Scientist: The target is an NTP-PPase-like protein, with this sequence: MCKTTDIIDTRLWQKLSARIHKASVSKGFWDEDHPLNHCIMLVVCELCEAIDADRKGRYAKKIVAIDQLYDHAFPIVYETHIKGSVEEELADTAMRLLDIIARMGWVIDDIVRPSCVSFSNYGSFPLLCYSITEDLVCREFGDRYAVLWAFYKVLAIAYQYDIDLLEYIELKMRYNKHRPKLHGRRY

The starting minibinder is: MTKAERQRAEQREDRSLIAFLRHPIRFFSRALRQTSDPEIRRIDRENIRFYRHLLRKAQRRLRALM

A model of the two together, with the target as the first chain:
């Protein structure tokens, strides 16, 4: 059950945001500055991939001690059981939002609350993603709070779906560690 | 940055925060009207109270800067 006194650990998420951005910079993603709309469209792409995973029923298999696998085994297990899952795509979504937050120097403050059941229960998974997309594209209440509110909504979806978002972010960061610059893409 | 420029920037941030905070208040107020589940209604009311508290705090801070 969701309690309104459950506040996210803003210090933890702020530090993770900085770690994600450092990794992103190291992979060349910020060799050029990008307008915010560019970054937002890449977030929307991750939301679309999450929708596709959900409509296909692609949820990750729970794997005991996956974090303890040797480096040569880890990518194989990750690709077999996590790649393309709702869990991965929500982690990718959160990571892109956190990368933007760190790039802009924005503080994650006490306005970001853990999701509650009522926040997520009023829409299908595509409708929840639409709500996030609308906020990010329109940004009626400014850039900072549009991105922070979107991040809060991603946490709410993960909470409702019983997804340990932190776990999947850490797994994705490990997976990305050995990937080439720009993860082999043009941007 | 001068003191006056810094104060104006703080005012702009507080106005932006105030404008934002009305959004979750509206969202949870609508959600409260659309559900009969007592637990969800309790959570919606608590969220409304929380964001109203933040709104009042931001409004007080903005008045102090003027």
């Amino acid at each position: 059950m969701c309690k309104t006194t459950d506040i996210i650990d803003t210090r933890l998420w702020q530090k993770l945001s900085a770690r994600i951005h450092k990794a992103s910079v190291s992979k060349g993603f910020w060799d050029e500055d990008h307008p915010l709309n560019h970054c937002i469209m890449l977030v929307v792409c991750e939301l679309c991939e999450a929708i596709d995973a959900d409509r296909k029923g692609r949820y990750a298999k729970k794997i005991v001690a996956i974090d303890q696998l040797y480096d040569h085994a880890f990518p194989i297990v990750y690709e077999t059981h996590i790649k393309g899952s709702v869990e991965e795509e929500l982690a990718d979504t959160a990571m892109r939002l956190l990368d933007i937050i760190a790039r802009m120097g924005w503080v994650i403050d006490d306005i970001v609350r853990p999701s509650c059941v009522s926040f997520s229960n009023y829409g299908s998974f595509p409708l929840l993603c639409y709500s996030i997309t609308e906020d990010l594209v329109c940004r009626e209440f400014g850039d900072r709070y549009a991105v922070l509110w979107a991040f809060y909504k991603v946490l709410a979806i993960a909470y409702q779906y019983d997804i340990d978002l932190l776990e999947y972010i850490e797994l994705k960061m490990r997976y990305n560690k050995h990937r080439p610059k720009l993860h082999g893409r043009r941007y | 940055m001068t003191k006056a420029e810094r104060q104006r920037a703080e005012q702009r941030e507080d106005r932006s925060l105030i404008a934002f905070l009305r959004h979750p208040i509206r969202f949870f107020s609508r959600a409260l009207r659309q559900t009969s589940d007592p637990e969800i209604r309790r959570i919606d009311r608590e969220n409304i109270r929380f964001y109203r508290h933040l709104l009042r705090k931001a409004q007080r801070r903005l008045r102090a800067l003027m």

Colleague: Nothing here is measured; the structures and all effects on binding are a model's predictions.

Scientist: The first variant makes the binder replacements D14L, P38R and L54Q. What do the original residues touch, and what happens?

Colleague: Only L54 has a steady partner, the target's I111. The variant is expected to be a stronger binder and becomes the parent sequence for further changes. Q54 still rests on I111, while L14 and R38 make no lasting contact. Elsewhere, binder F28 and F50 gain contacts with target S118 and I111 respectively, and binder Y51 hydrogen-bonds to the backbone of target R113. These may explain the gain, but no single replacement can take credit.

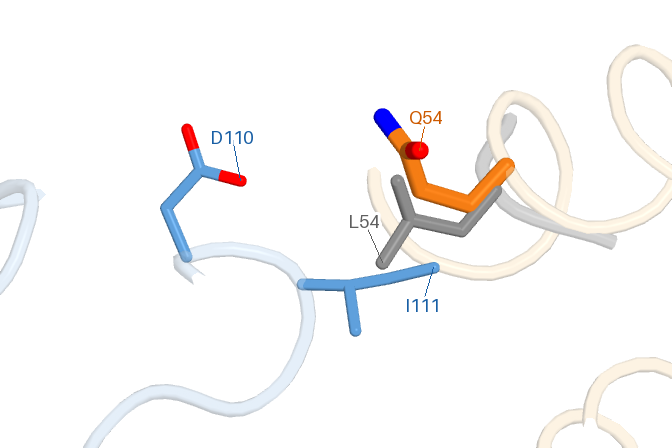
L54Q beside target D110 and I111, with the old side chain gray, the new one orange and target residues blue. In every panel, a dashed line is a polar contact in that particular model; the text counts only contacts that most of the models share.

Scientist: What about E13W with S16T, both in the binder's first helix?

Colleague: E13 forms a salt bridge with target R144, and S16 grazes target F141 and Y145. A weaker binder is expected. W13 only brushes R144 and Y145, and T16 brushes F141. Losing the charge pair may outweigh a new backbone hydrogen bond from binder A31 to target N121.

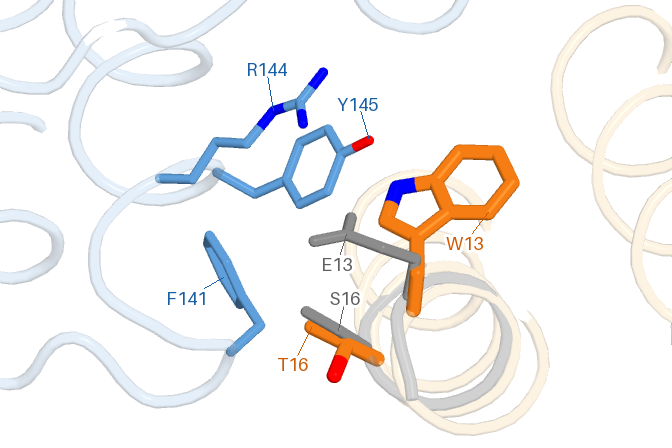
E13W and S16T with target F141, R144 and Y145.

Scientist: How do F20Y and F50S fare?

Colleague: F20 sits among the target's V112, F141, Y145 and W149, while F50, in the second helix, lies against target I111 and R113. This variant is expected to be a much weaker binder. Y20 keeps its neighbors and adds a hydrogen bond to the V112 backbone, but S50 loses steady contact. The cost could come from that loss or from placing a hydroxyl in largely nonpolar surroundings.

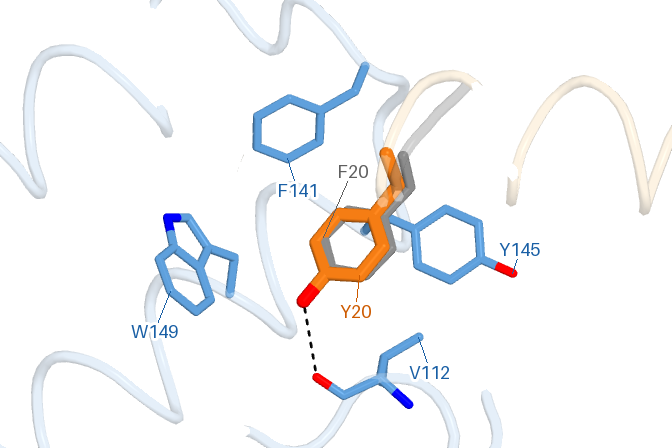
F20Y among target V112, F141, Y145 and W149.

Scientist: And F27N together with R30D?

Colleague: F27 rests against target S118, F119 and Y122, and R30 just reaches Y122. The prediction is a weaker binder. Neither new residue holds a target contact, and binder D44 loses its hydrogen bond to target S118. Asparagine is probably too small and polar to stand in for the ring.

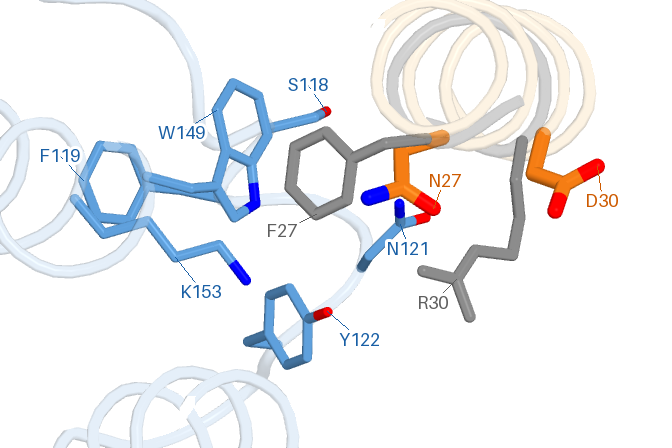
F27N and R30D near target S118, F119 and Y122.

Scientist: Suppose two lysines go in, as F27K and I43K.

Colleague: F27 has those same partners, and I43, in the second helix, touches target T4 and V117. Here a far weaker binder is expected. The binder cannot be placed reliably, so the new contacts are unknown. Charging two hydrophobic contact sites plausibly disrupts the fit.

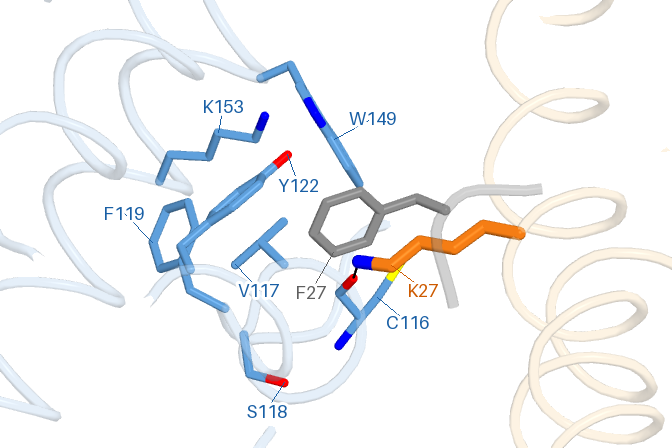
F27K with target S118, F119, Y122 and W149.

Scientist: What comes of L17Y plus T35R, in the binder's loop?

Colleague: L17 contacts target I111 and Y145, whereas T35 has no regular partner. The pair is expected to make a weaker binder. R35 reaches target N121 and hydrogen-bonds to the target's V117 backbone, but Y17 keeps only Y145, and binder F50 and Q54 also come off I111. The larger tyrosine may crowd that region.

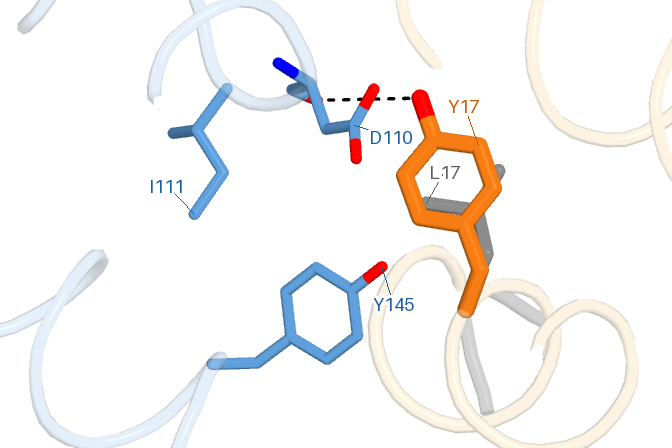
L17Y beside target D110, I111 and Y145.

Scientist: What do P24L and F50K do?

Colleague: P24 leans on target W149, and F50 on target I111 and R113. This is expected to be a much stronger binder, and both replacements enter the parent sequence. L24 keeps W149, and K50 hydrogen-bonds to the R113 backbone. Binder A19 gains target F141, and binder F27 trades target Y122 for V117 and W149. Leucine may steady the first helix by restoring the backbone NH that proline lacks, although its effect cannot be separated from the lysine's.

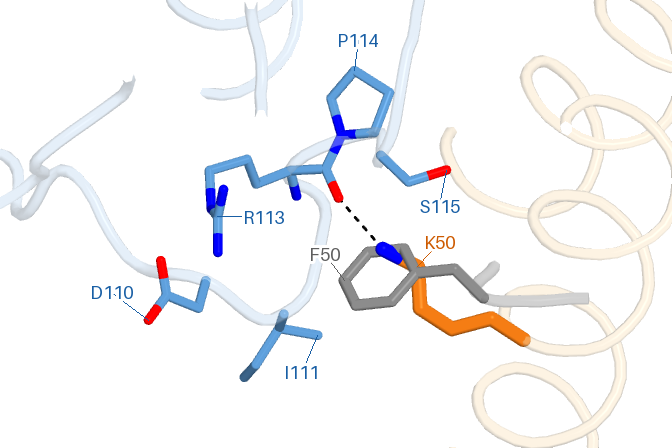
F50K near target I111, R113 and P114.

Scientist: From that parent sequence, what about L17N, F28Y and Q54K?

Colleague: L17 touches target Y145, F28 meets target P114, V117 and W149, and Q54 rests on target I111. A much weaker binder is predicted, with no dependable bound arrangement. Added polarity or charge against mostly nonpolar partners is a possible cause, but there are no contacts to confirm it.

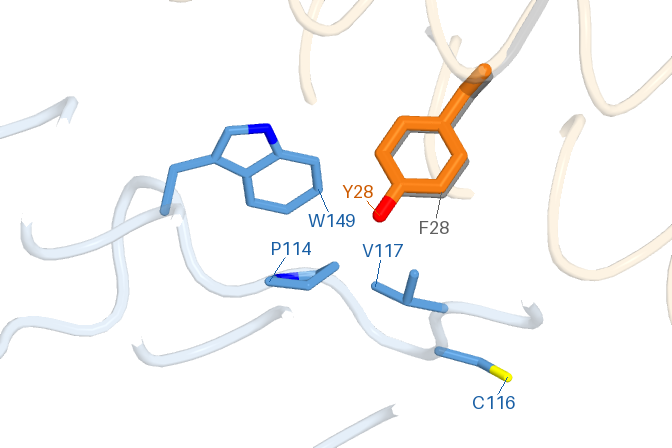
F28Y, with the variant laid onto the earlier design's pose, near target P114, V117 and W149.

Scientist: And I43P on its own?

Colleague: I43 now lies against target C116. The variant is expected to bind about as well as the parent sequence, which stays unchanged. P43 still meets C116, though binder I40 leaves target M1. Proline often disturbs helices, but preserving a nonpolar contact may be enough here.

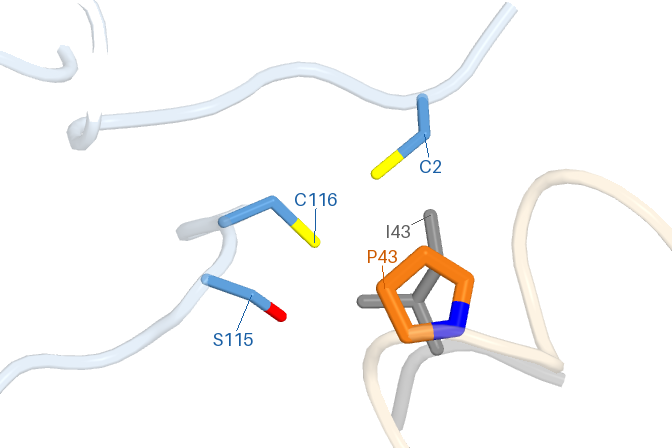
I43P with target C2, S115 and C116.

Scientist: How about S16A combined with F28R?

Colleague: S16 hydrogen-bonds to the backbone of target F141 and touches target Y145, while F28 covers target P114, V117 and W149. The expectation is a weaker binder. Alanine lacks the hydroxyl for that bond, and R28 instead contacts target C116, bonding to its backbone as the binder shifts. Losing either the serine's bond or the ring's packing could be responsible.

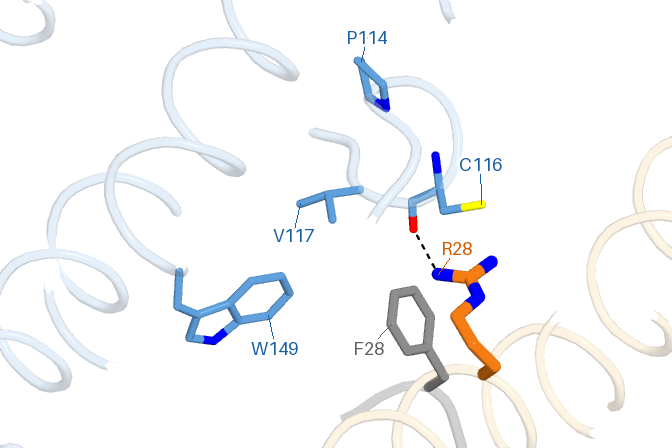
F28R among target P114, C116, V117 and W149.

Scientist: What if the only replacement is L24E?

Colleague: L24 sits against target W149. With glutamate there, the design is expected to be a far weaker binder. E24 still touches the ring, but shielding a carboxylate from water is probably costly. Binder F27 also loses target V117, and binder K50 comes close to the similarly charged target R113.

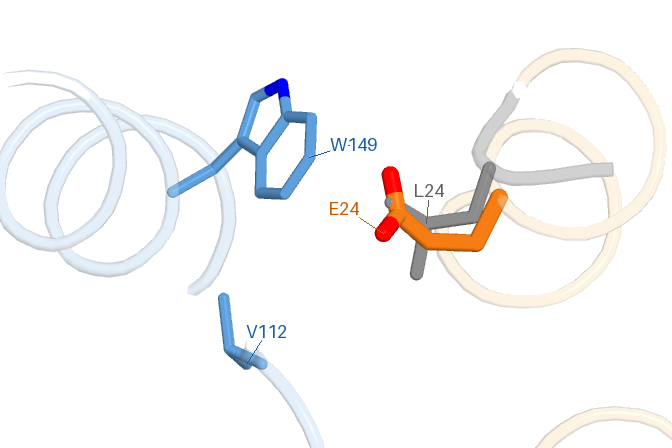
L24E beside target V112 and W149.

Scientist: Then what about L24I with R26N?

Colleague: Alongside L24's contact with target W149, R26 makes a salt bridge to target E140. This one is predicted to be a weaker binder. I24 keeps W149, while N26 finds no steady partner. The missing salt bridge is a likely cause, though isoleucine's lower helix preference could contribute.

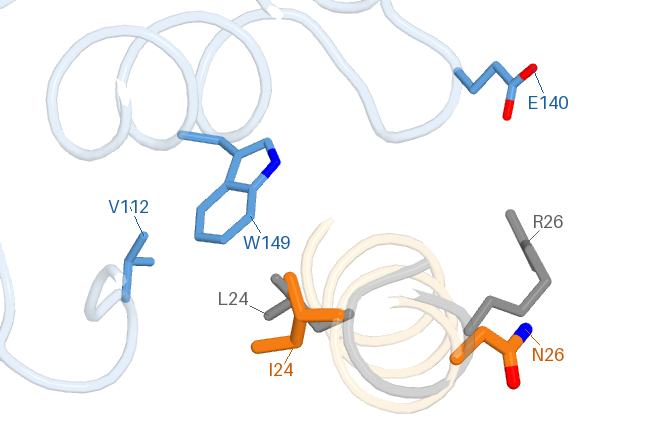
L24I and R26N with target V112, E140 and W149.

Scientist: What does L17V do alone?

Colleague: L17 rests on target Y145. The variant is expected to be a stronger binder, so V17 joins the parent sequence. Valine keeps Y145, binder F20 and L21 gain target I111, and binder H23 gains target W149, although a few other contacts drop away. A smaller side chain that stays nonpolar may let its neighbors settle closer, something neither tyrosine nor asparagine offers.

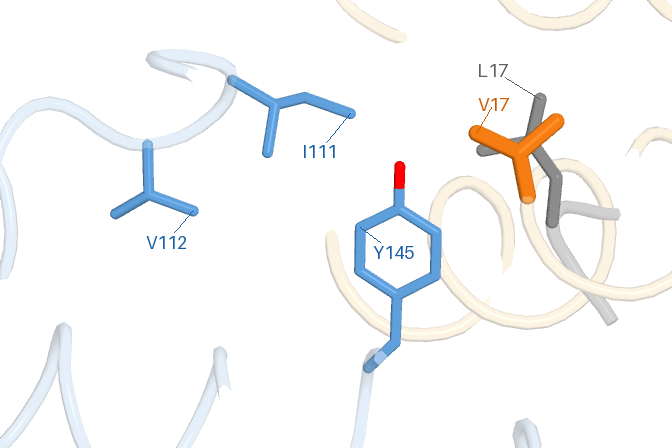
L17V near target I111, V112 and Y145.

Scientist: How does the combination of F27Y, I40Y and I43P compare?

Colleague: F27 contacts target V117, Y122 and W149, I40 skims target S118, and I43 meets target C116. A much weaker binder is expected. Y27 bonds to the S118 backbone but loses Y122, and neither Y40 nor P43 keeps steady contact. Since I43P alone is about neutral in the earlier parent sequence, the tyrosines or the combination may be at fault.

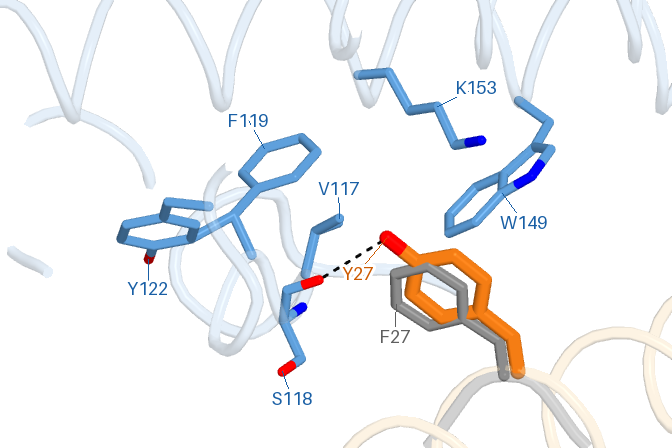
F27Y with target V117, S118, Y122 and W149.

Scientist: And I43S with Q54V?

Colleague: I43 lies on target C116, and Q54 now only grazes target I111. Together the replacements are expected to give a far weaker binder. S43 merely brushes target S115 and C116, and V54 has no stable partner. Reduced nonpolar packing may matter, but these small contact changes do not fully explain so large a drop.

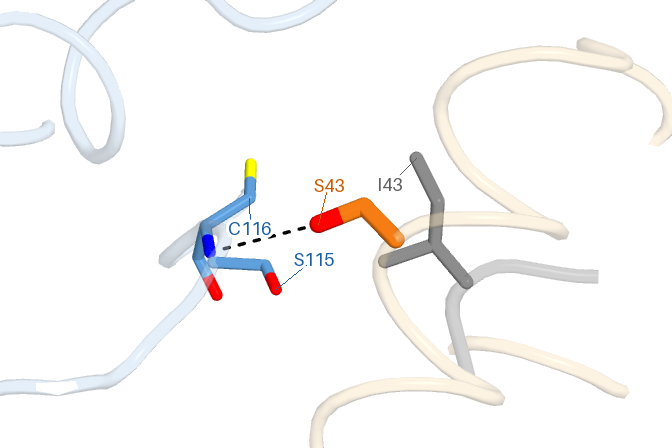
I43S beside target S115 and C116.

Scientist: What happens with E13F?

Colleague: In this parent sequence, E13 makes only glancing contact with target R144. The variant is predicted to be a much weaker binder. F13 settles against R144, but the binder shifts: its F20 and L21 leave target I111, and its H23 loses a hydrogen bond to target W149. The new ring seems to gain its contact at the expense of the central ones.

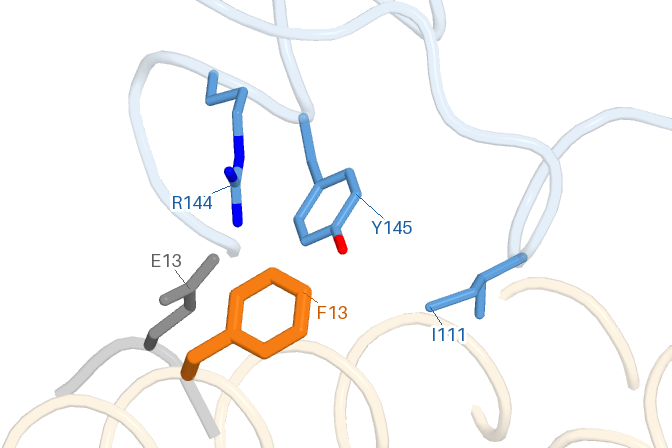
E13F near target I111, R144 and Y145.

Scientist: What about S16L, L24K and I40Y?

Colleague: S16 bonds to the target's F141 backbone, L24 touches target V112 and W149, and I40 brushes target S118. This variant is expected to be a far weaker binder. It docks differently, with L16 on F141, K24 on W149 and salt-bridged to target D110, and Y40 on target D6, I7 and R113. These contacts may not repay losing the serine's bond and placing lysine near the target's positive R144.

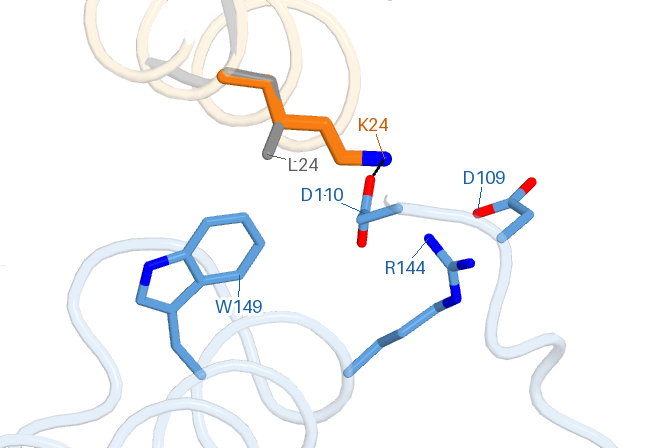
L24K, with the old binder laid onto the new pose, near target D110, R144 and W149.

Scientist: Which design is best overall?

Colleague: The one carrying D14L, L17V, P24L, P38R, F50K and L54Q. It has a confidently modelled interface and is expected to be a much stronger binder than the start. Its sequence is: MTKAERQRAEQRELRSVIAFLRHLIRFFSRALRQTSDREIRRIDRENIRKYRHQLRKAQRRLRALM

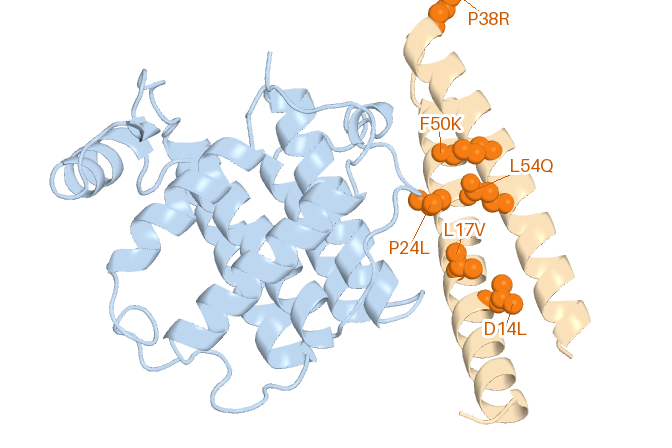
The final complex, with the target pale blue, the binder pale orange and side chains that differ from the start as orange spheres.

Scientist: So what does this target want from a binder?

Colleague: The predictions favor a hydrophobic helix face against target I111, V112, V117, F141, Y145 and W149. On the binder, that means phenylalanines at 20, 27 and 28, leucines at 21 and 24, and a compact valine at 17, with a nonpolar residue at 43 against target C116. Around this core, binder S16 and Y51 hydrogen-bond to the target backbone, and binder H23 to target W149. The favored sequence also keeps R26 and K50.

They disfavor charge at binder position 24, aromatic rings at 13, and variants that put polar groups on the hydrophobic face, even when new hydrogen bonds form. The evidence is most direct at 13, 17 and 24, where single replacements change the outcome; most other preferences are inferred from contacts and combined changes.